The target was subunit J of the NAD(P)H-quinone oxidoreductase from the cyanobacterium Nostoc punctiforme. Its binding site was a largely hydrophobic surface of helices and loops, rich in aromatic side chains, with a few charged residues among them.

Target sequence: MAEEESKPVPAEKEESLVQAGKVSQWLTENGFDHEFLAPDKNGVEIIKVSADFLLPTATALYAYGFNYLQCQGGIDLGPGQELVSMYHLIKVGDNSDRPEEVRVKVFLPRENPVVPSVYWIWKTADWQERESYDMFGIIYEGHPNLKRLLMPEDWVGWPLRKDYISPDFYELQDAY

Starting binder, a 73-residue miniprotein: GLDIDLSNVEEKSPEELRKLYDRIIYVLRYEGPDPSEEEMRAVYKAMLVYAKRVKAESEKQRESIQRAIELLN

Computed backbone of the complex, before any changes:
């Protein structure tokens, strides 16, 4: 009998096998509160950090060599669910064919999504934090110019939230 | 070269730290010369001192910020 035809055990149990990655271990050794999450599909390490600890943790990661913010963006987990401010960090150095990378996620309450700006750590966050604000309504405290970027300044609502209702019945459609 | 006095940040009053914070943000956004790594570490230290003394609301937050300051030394 070919026992290999039996279905594999559901993958949900594999989540208990997630282990702290290199960055999470370093943060633990240096006393920075965080939670490690399962890596993404490409094996990129993901850590969860609260908004209250983002600044010291982000600075620590810079000191650890993560000198380049490749991407910052917002994520909406669904109507009634949290928002996420996401940061993809890379160690850029000489002759590195596979730079070390880590993704940081900060989960924010939907009704009051406030997180410190990281602009003073990585200046490339300037427009990306503005885009996240414009699209999701995430407030980046301390950002030097947190204003709408893609939508008109007087626009009402956050277009990339999953519960956003387009004003199709108004002339505001021309603002796109 | 930054045109900011980043010395003695731990001795500054909360009001002086708020002014320094605003000045740092302005310089980073609007002035062009690339700072050296030493200058950037001084900026990060100043920003963390501000966060610890002015923004932090718990001892755990202050301890975490202090550990980050120590990594920059």
């Amino acid at each position: 009998m070919a026992e290999e035809e039996s279905k594999p055990v559901p993958a949900e149990k594999e989540e208990s096998l997630v282990q702290a990655g290199k960055v999470s271990q370093w943060l633990t050794e240096n006393g920075f509160d965080h939670e490690f999450l399962a890596p993404d599909k490409n094996g990129v390490e993901i850590i969860k950090v609260s908004a209250d600890f983002l600044l010291p943790t982000a600075t620590a990661l810079y000191a650890y060599g993560f000198n380049y913010l490749q991407c910052q963006g917002g994520i909406d987990l669904g109507p009634g669910q949290e928002l996420v401010s996401m940061y993809h960090l890379i160690k850029v150095g000489d002759n590195s064919d596979r730079p070390e990378e880590v993704r940081v996620k900060v989960f924010l309450p939907r009704e009051n999504p406030v997180v410190p700006s990281v602009y003073w750590i990585w200046k490339t966050a300037d427009w990306q934090e503005r885009e996240s604000y414009d699209m999701f309504g995430i407030i980046y405290e301390g950002h030097p110019n947190l204003k709408r970027l893609l939508m008109p300044e007087d626009w009402v609502g956050w277009p990339l939230r999953k519960d956003y209702i387009s004003p199709d019945f108004y002339e505001l459609q021309d603002a796109y | 070269g930054l045109d900011i006095d980043l010395s003695n940040v731990e001795e500054k009053s909360p009001e002086e730290l708020r002014k320094l914070y605003d000045r740092i943000i302005y310089v980073l956004r609007y002035e062009g010369p690339d700072p050296s790594e030493e200058e950037m570490r001084a900026v990060y230290k100043a920003m963390l001192v501000y966060a610890k003394r002015v923004k932090a609301e718990s001892e755990k937050q202050r301890e975490s910020i202090q550990r980050a300051i120590e990594l920059l030394n």

The binder's first and second helices met the target around Trp120, while its third lay along the target's Phe32, Phe53 and Pro56. All structures and outcomes here were computed, by modelling each complex and evaluating its interface, and none was measured. Each variant carried one substitution and was compared with the template, meaning the best design up to that point.

Leu48 to Ile, in the binder's second helix, was predicted to bind far worse. The leucine had rested against the target's Thr59 and Trp120, and with isoleucine the binder could not be placed reliably. The two side chains are isomers, so the trouble probably lay in shape: isoleucine branches right beside the backbone.

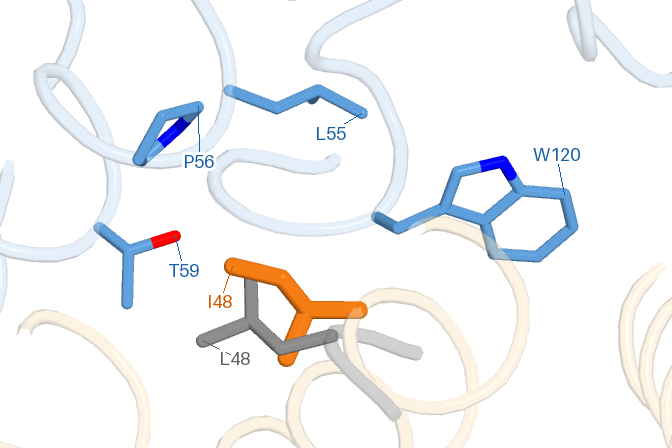
Leu48 to Ile, with the old side chain in gray, the new one in orange, and target residues Leu55, Pro56, Thr59 and Trp120 in blue. Only one of the repeated predictions is pictured each time, with dashes for its possible hydrogen bonds; the description keeps to bonds found in a majority of the models.

Ser64 to Trp, in the third helix, scored far below the template. Serine had fitted against the target's Phe53 and Pro56, whereas the variant gave no trustworthy complex. Most likely the helix passed too close to the target here to make room for an indole ring.

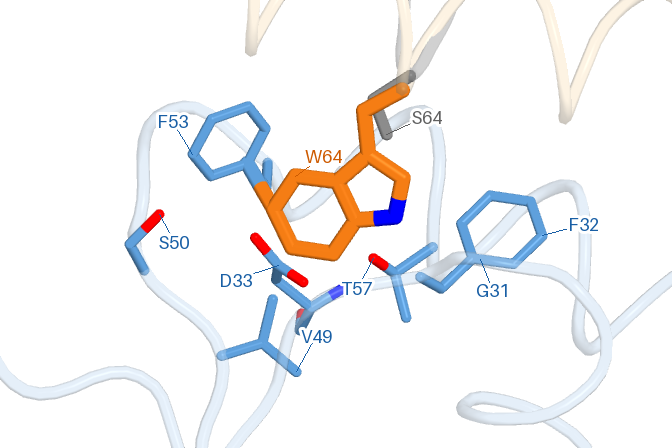
Ser64 to Trp, with target residues including Phe32, Asp33 and Phe53.

For Leu48 to Met, the predicted effect was strongly negative. The packing on the target's Thr59 and Trp120 gave way to an uncertain binding mode. Methionine is hydrophobic and comfortable in a helix, but its flexible, unbranched chain apparently could not stand in for leucine.

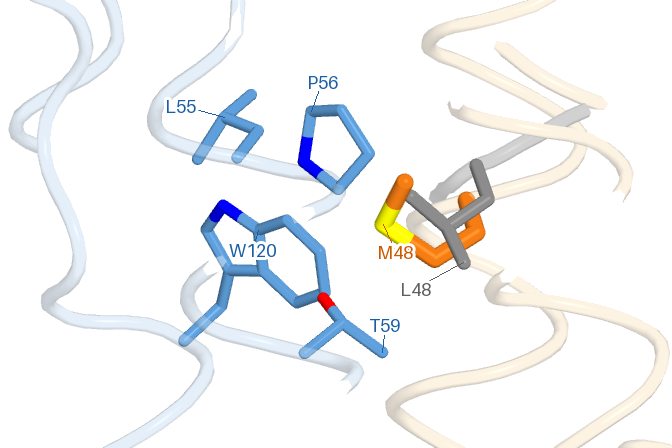
Leu48 to Met, with target residues Leu55, Pro56, Thr59 and Trp120.

Leu48 to Val was predicted to impair binding severely. Again there was no dependable model to inspect, though the shorter valine may have failed to reach the target's Thr59 and Trp120. Taken with isoleucine and methionine, this suggested that the position needed leucine's particular length and forked tip.

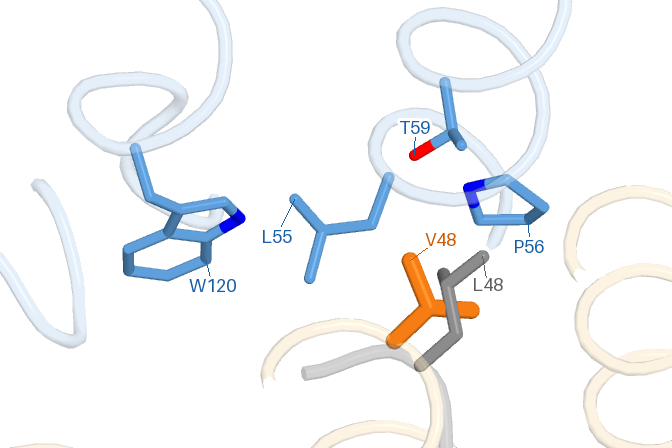
Leu48 to Val, beside the target's Leu55, Pro56, Thr59 and Trp120.

Tyr44 to Leu, in the second helix, was predicted to bind far better and became the template. Tyrosine had touched the target's Tyr62, Trp120 and Ile121 and hydrogen-bonded to the Ile121 backbone. Leucine kept only the packing on Trp120 and Ile121.

The first helix adjusted too. The binder's Ile24, Ile25 and Leu28 picked up the target's Trp120, Gly142 and Pro144, respectively, while backbone hydrogen bonds from that helix to the target's Tyr119 and Lys123 disappeared. The smaller side chain may have let the helices settle into a hydrophobic fit worth more than those bonds.

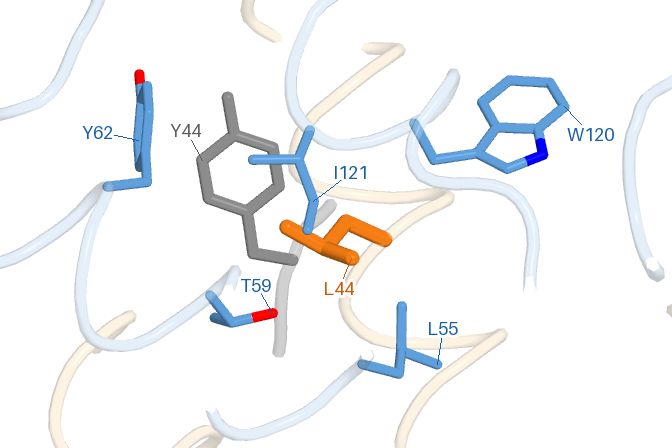
Tyr44 to Leu, with target residues including Tyr62, Trp120 and Ile121.

Lys19 to Glu, in the first helix, scored level with the template and was not kept. Neither side chain made a lasting contact with the target, which probably explains why reversing the charge mattered so little. A hydrogen bond appeared between the binder's Arg29 and the backbone of the target's Pro144, without evident benefit.

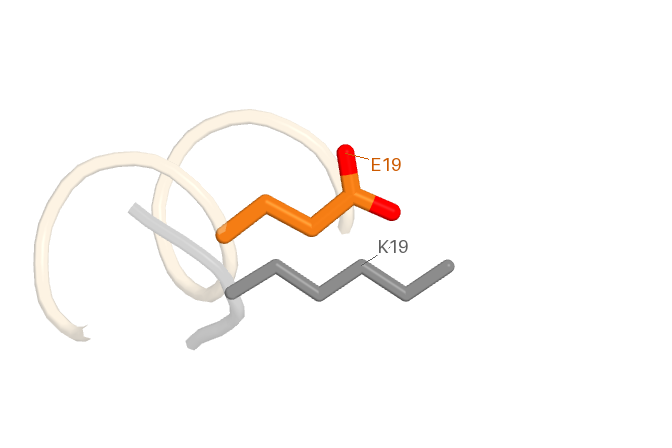
Lys19 to Glu, with no target residue near enough to show.

Met47 to Phe, in the second helix, was predicted to bind worse. Both residues lay against the target's Trp120, but with phenylalanine the binder's Ile24 and Leu44 lost touch with that tryptophan. The rigid ring plausibly crowded out its neighbours, and a hydrogen bond gained from the binder's Gln61 to the target's Asp52 backbone did not compensate.

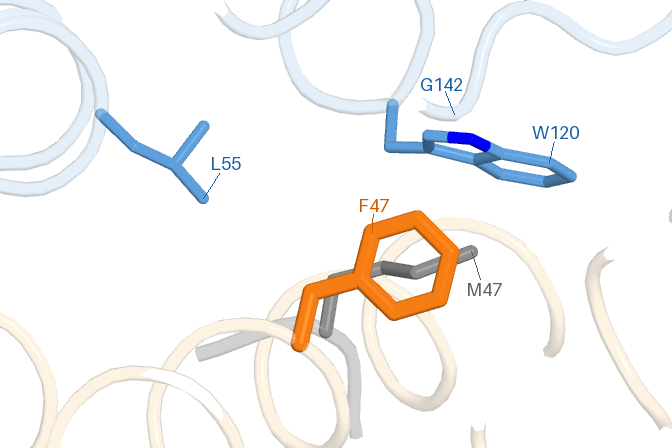
Met47 to Phe, with target residues Leu55, Trp120 and Gly142.

Asn8 to Gly, in a binder loop, had a negative predicted effect. Neither residue engaged the target, yet the binder's Ile24 and Leu28 came away from the target's Trp120 and Pro144, and its Lys55 lost a salt bridge to the target's Glu141. Added backbone flexibility is a possible cause, but no local contact accounted for the result.

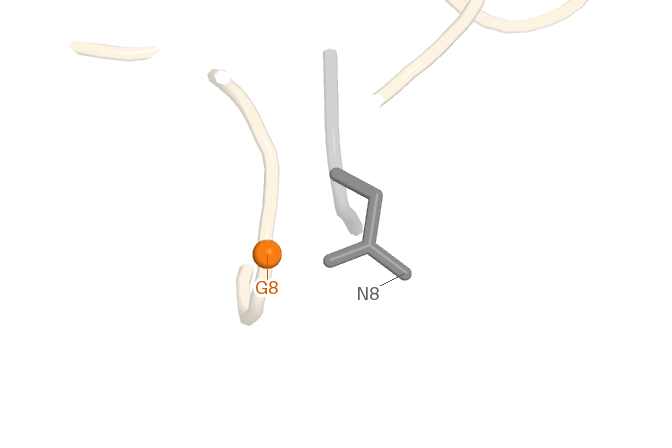
Asn8 to Gly, with no target residue within drawing range.

Pro35 to Tyr, in the loop between the first two helices, left predicted binding essentially unchanged. Tyrosine still leaned on the target's Lys123, although the backbone hydrogen bond to that residue was gone and the binder's Met40 left the target's Tyr119. Those interactions seemed dispensable, and the template kept its proline.

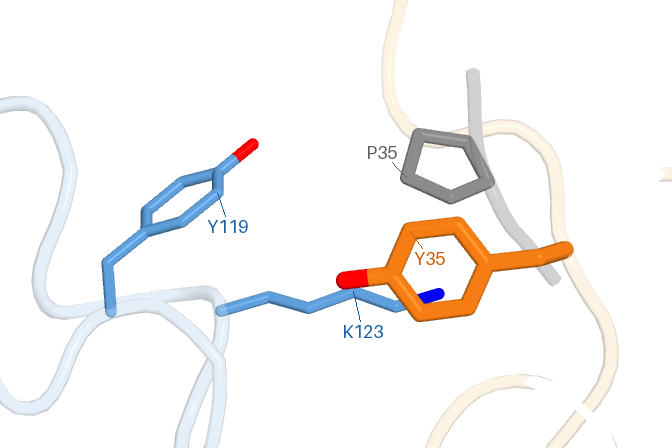
Pro35 to Tyr, beside the target's Tyr119 and Lys123.

Ala68 to Tyr, in the third helix, scored far below the template. The alanine methyl had nestled among the target's Phe32, Pro56 and Thr59, and with tyrosine no credible bound arrangement emerged. As at position 64, a small residue probably already filled the available space.

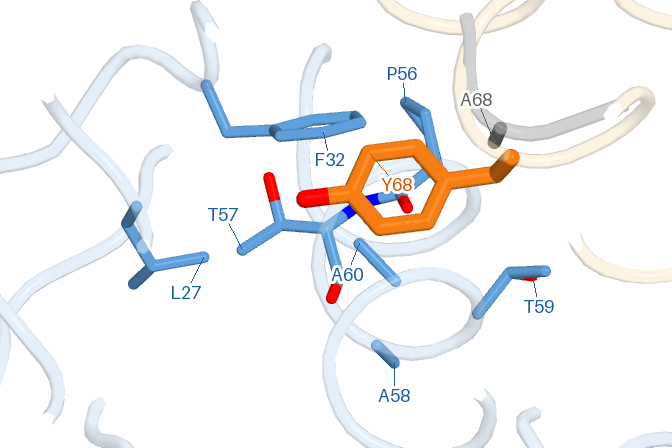
Ala68 to Tyr, laid onto the earlier design's pose, with target residues including Phe32, Pro56 and Thr59.

Arg29 to Lys, in the first helix, was predicted to bind about equally well. In this template the arginine only grazed the target's Pro144 and Asn145, so little was presumably lost when lysine found no stable partner. Elsewhere, the binder's Leu44 gained the target's Leu55, while its Ile25 and Ala68 parted from the target's Gly142 and Phe32.

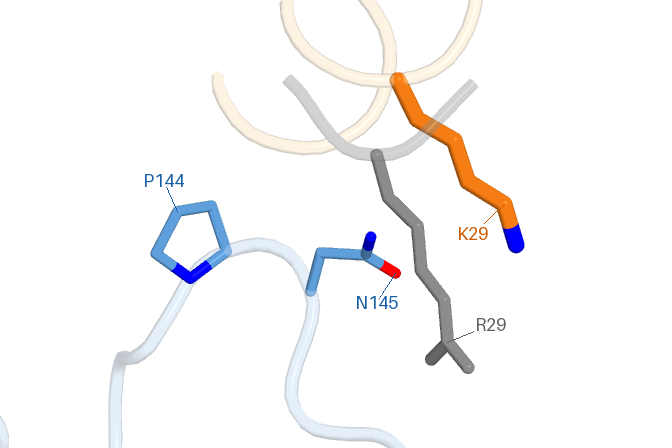
Arg29 to Lys, with target residues Pro144 and Asn145.

With Arg29 to His, the predicted effect was neutral. Histidine hydrogen-bonded to the backbone of the target's Pro144 and lay against Asn145, and the binder's Leu44 and Met47 both reached the target's Leu55. The same contacts with Gly142 and Phe32 were lost as with lysine, perhaps cancelling the gains. Arginine stayed.

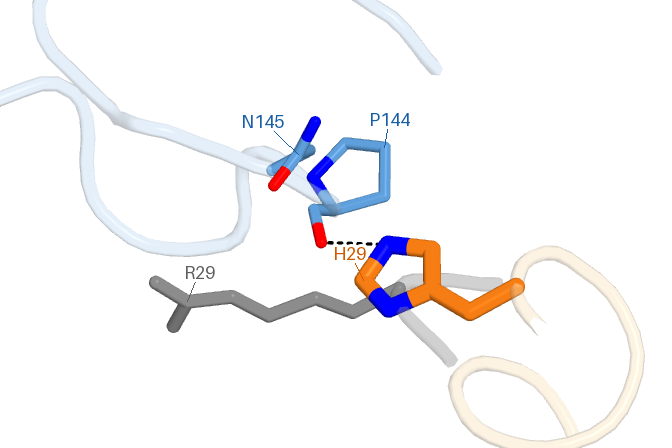
Arg29 to His, beside the target's Pro144 and Asn145.

Ile65 to Met, in the third helix, was predicted to impair binding. Either side chain touched the target's Pro56, so the local contact offered no explanation. The first helix traded several interactions, with the binder's Ile25 replacing Ile24 on the target's Trp120 and its Leu28 leaving the target's Pro144. The longer methionine may have altered how the whole binder sat.

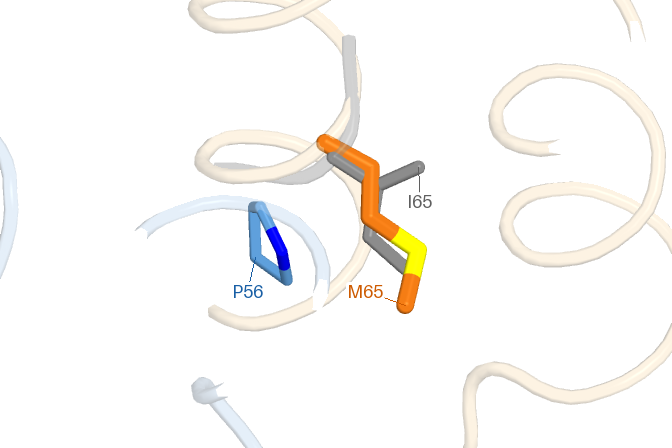
Ile65 to Met, with the target's Pro56.

Leu28 to Phe, in the first helix, scored far above the template and was carried forward alongside Leu44. Leucine had contacted the target's Trp120 and Pro144, and phenylalanine held both while adding Tyr119. Aromatic rings pack well against prolines and other aromatics, which likely suited this patch.

Nearby, the binder's Ile25 moved from the target's Gly142 to Trp120, and its Arg29 now packed against the target's Pro144 and hydrogen-bonded to that residue's backbone. The binder's Asp34 and Pro35 gave up a salt bridge and a hydrogen bond to the target's Lys123, apparently an affordable loss.

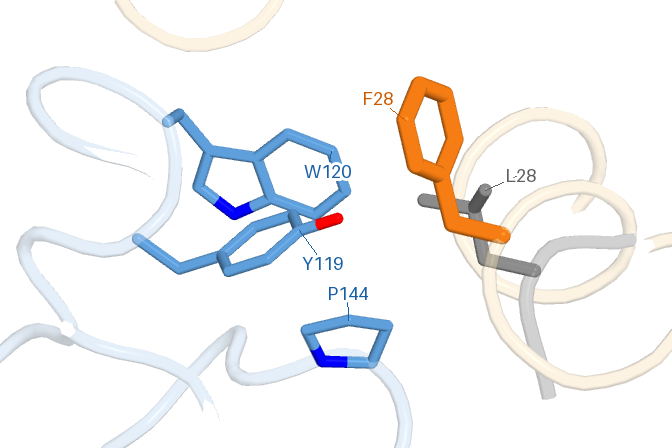
Leu28 to Phe, with target residues Tyr119, Trp120 and Pro144.

Arg67 to Gly, in the third helix, was predicted to bind much worse. Arginine had covered the target's Gly31 and Phe32, which glycine could not do. The binder shifted on the target, and its Arg29 lost the hydrogen bond to Pro144. Both the missing packing and glycine's tendency to destabilize helices could have contributed.

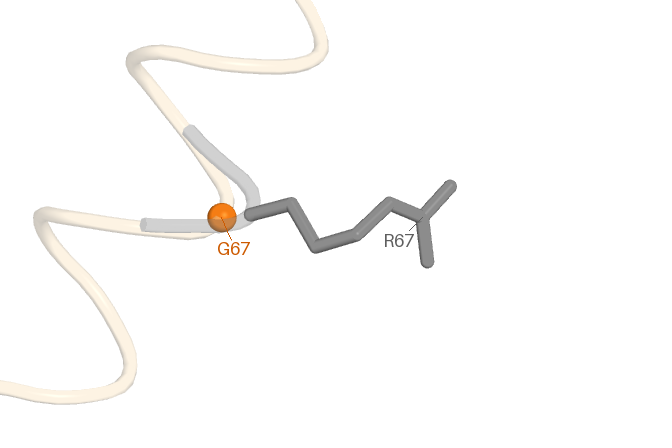
Arg67 to Gly, with the old binder laid onto the new pose and no target residue close enough to draw.

Arg29 to Glu had a strongly negative predicted effect. Glutamate formed a salt bridge with the target's Lys147 but gave up arginine's hydrogen bond and packing at Pro144 and Asn145, and the binder's Leu71 slipped off the target's Trp26. Since lysine and histidine had been tolerated, negative charge may have been the problem. Those variants predated Phe28, however, so arginine's closer contacts may also have come to matter more.

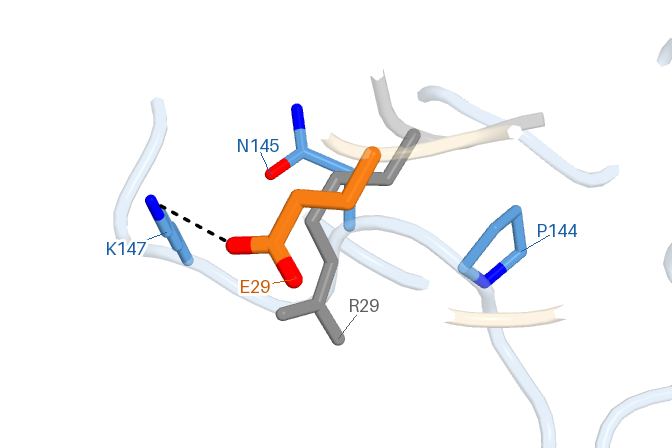
Arg29 to Glu, with target residues Pro144, Asn145 and Lys147.

Arg67 to Lys scored about the same as the template and was not adopted. Lysine stayed against the target's Phe32 and made a hydrogen bond to the Gly31 backbone. Its long aliphatic stem probably did much the same job as arginine's.

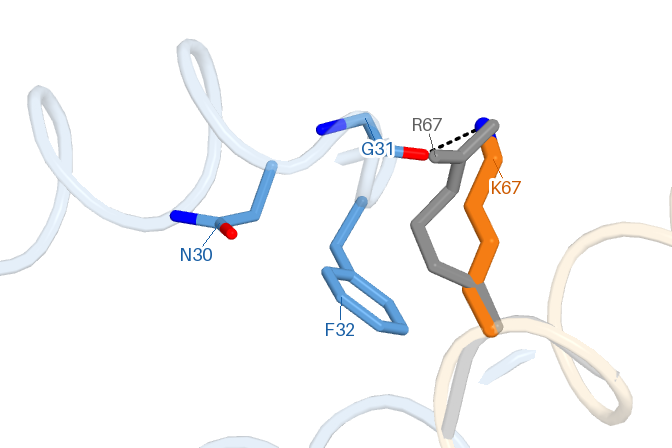
Arg67 to Lys, with target residues Asn30, Gly31 and Phe32.

Arg67 to Tyr was predicted neither to improve nor to impair binding, so arginine remained. The ring preserved the packing on the target's Gly31 and Phe32, although the binder's Lys55 lost its salt bridge to the target's Glu141. Together with glycine and lysine, this implied that position 67 depended on a side chain reaching Phe32, with positive charge optional.

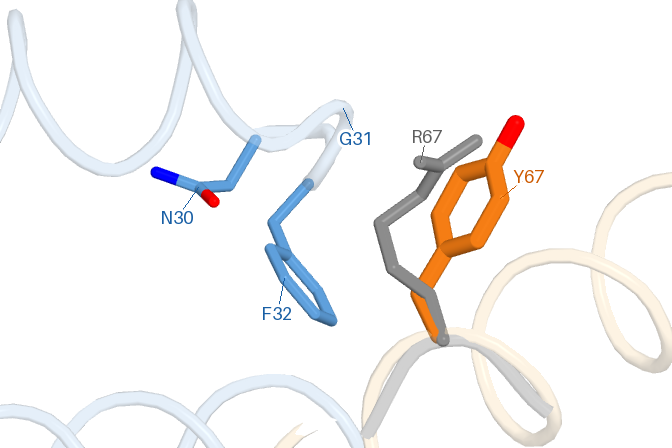
Arg67 to Tyr, beside the target's Asn30, Gly31 and Phe32.

The best design in the series combined Tyr44 to Leu with Leu28 to Phe. It was predicted to bind far better than the starting binder, and its interface was modelled with confidence.

Final sequence: GLDIDLSNVEEKSPEELRKLYDRIIYVFRYEGPDPSEEEMRAVLKAMLVYAKRVKAESEKQRESIQRAIELLN

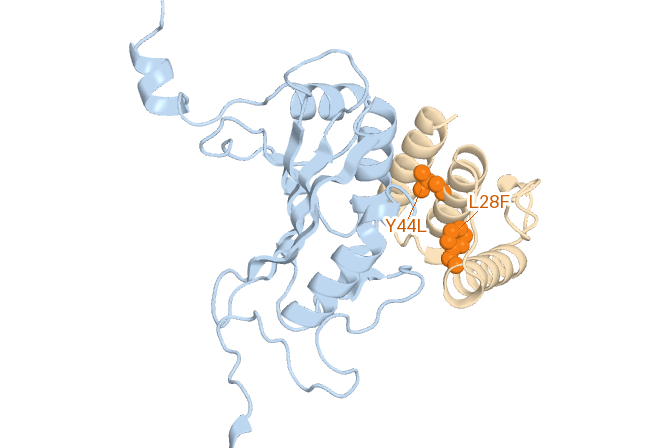
The whole final complex, with the target in pale blue, the binder in pale orange and the side chains that differ from the start as orange spheres.

For this target, the predictions favored a well-fitted hydrophobic cluster around Trp120, supplied by the binder's Ile24, Ile25, Phe28, Val43, Leu44 and Met47. The preferred shape depended on position: an aromatic ring at 28, leucine over tyrosine at 44, and methionine over phenylalanine at 47. At binder position 48, facing the target's Leu55 and Thr59, leucine was strongly preferred to each similar residue tried.

Along the target's Phe32, Phe53 and Pro56, the models favored small residues at binder positions 64 and 68, isoleucine over methionine at 65, and a long or aromatic side chain at 67. Binder position 29 accepted arginine, or lysine and histidine in the Leu28 background. The predictions argued against bulky rings at 64 and 68, glycine at 8 and 67, and glutamate at 29, and they tolerated losing polar contacts with the target's Lys123 when hydrophobic packing was gained.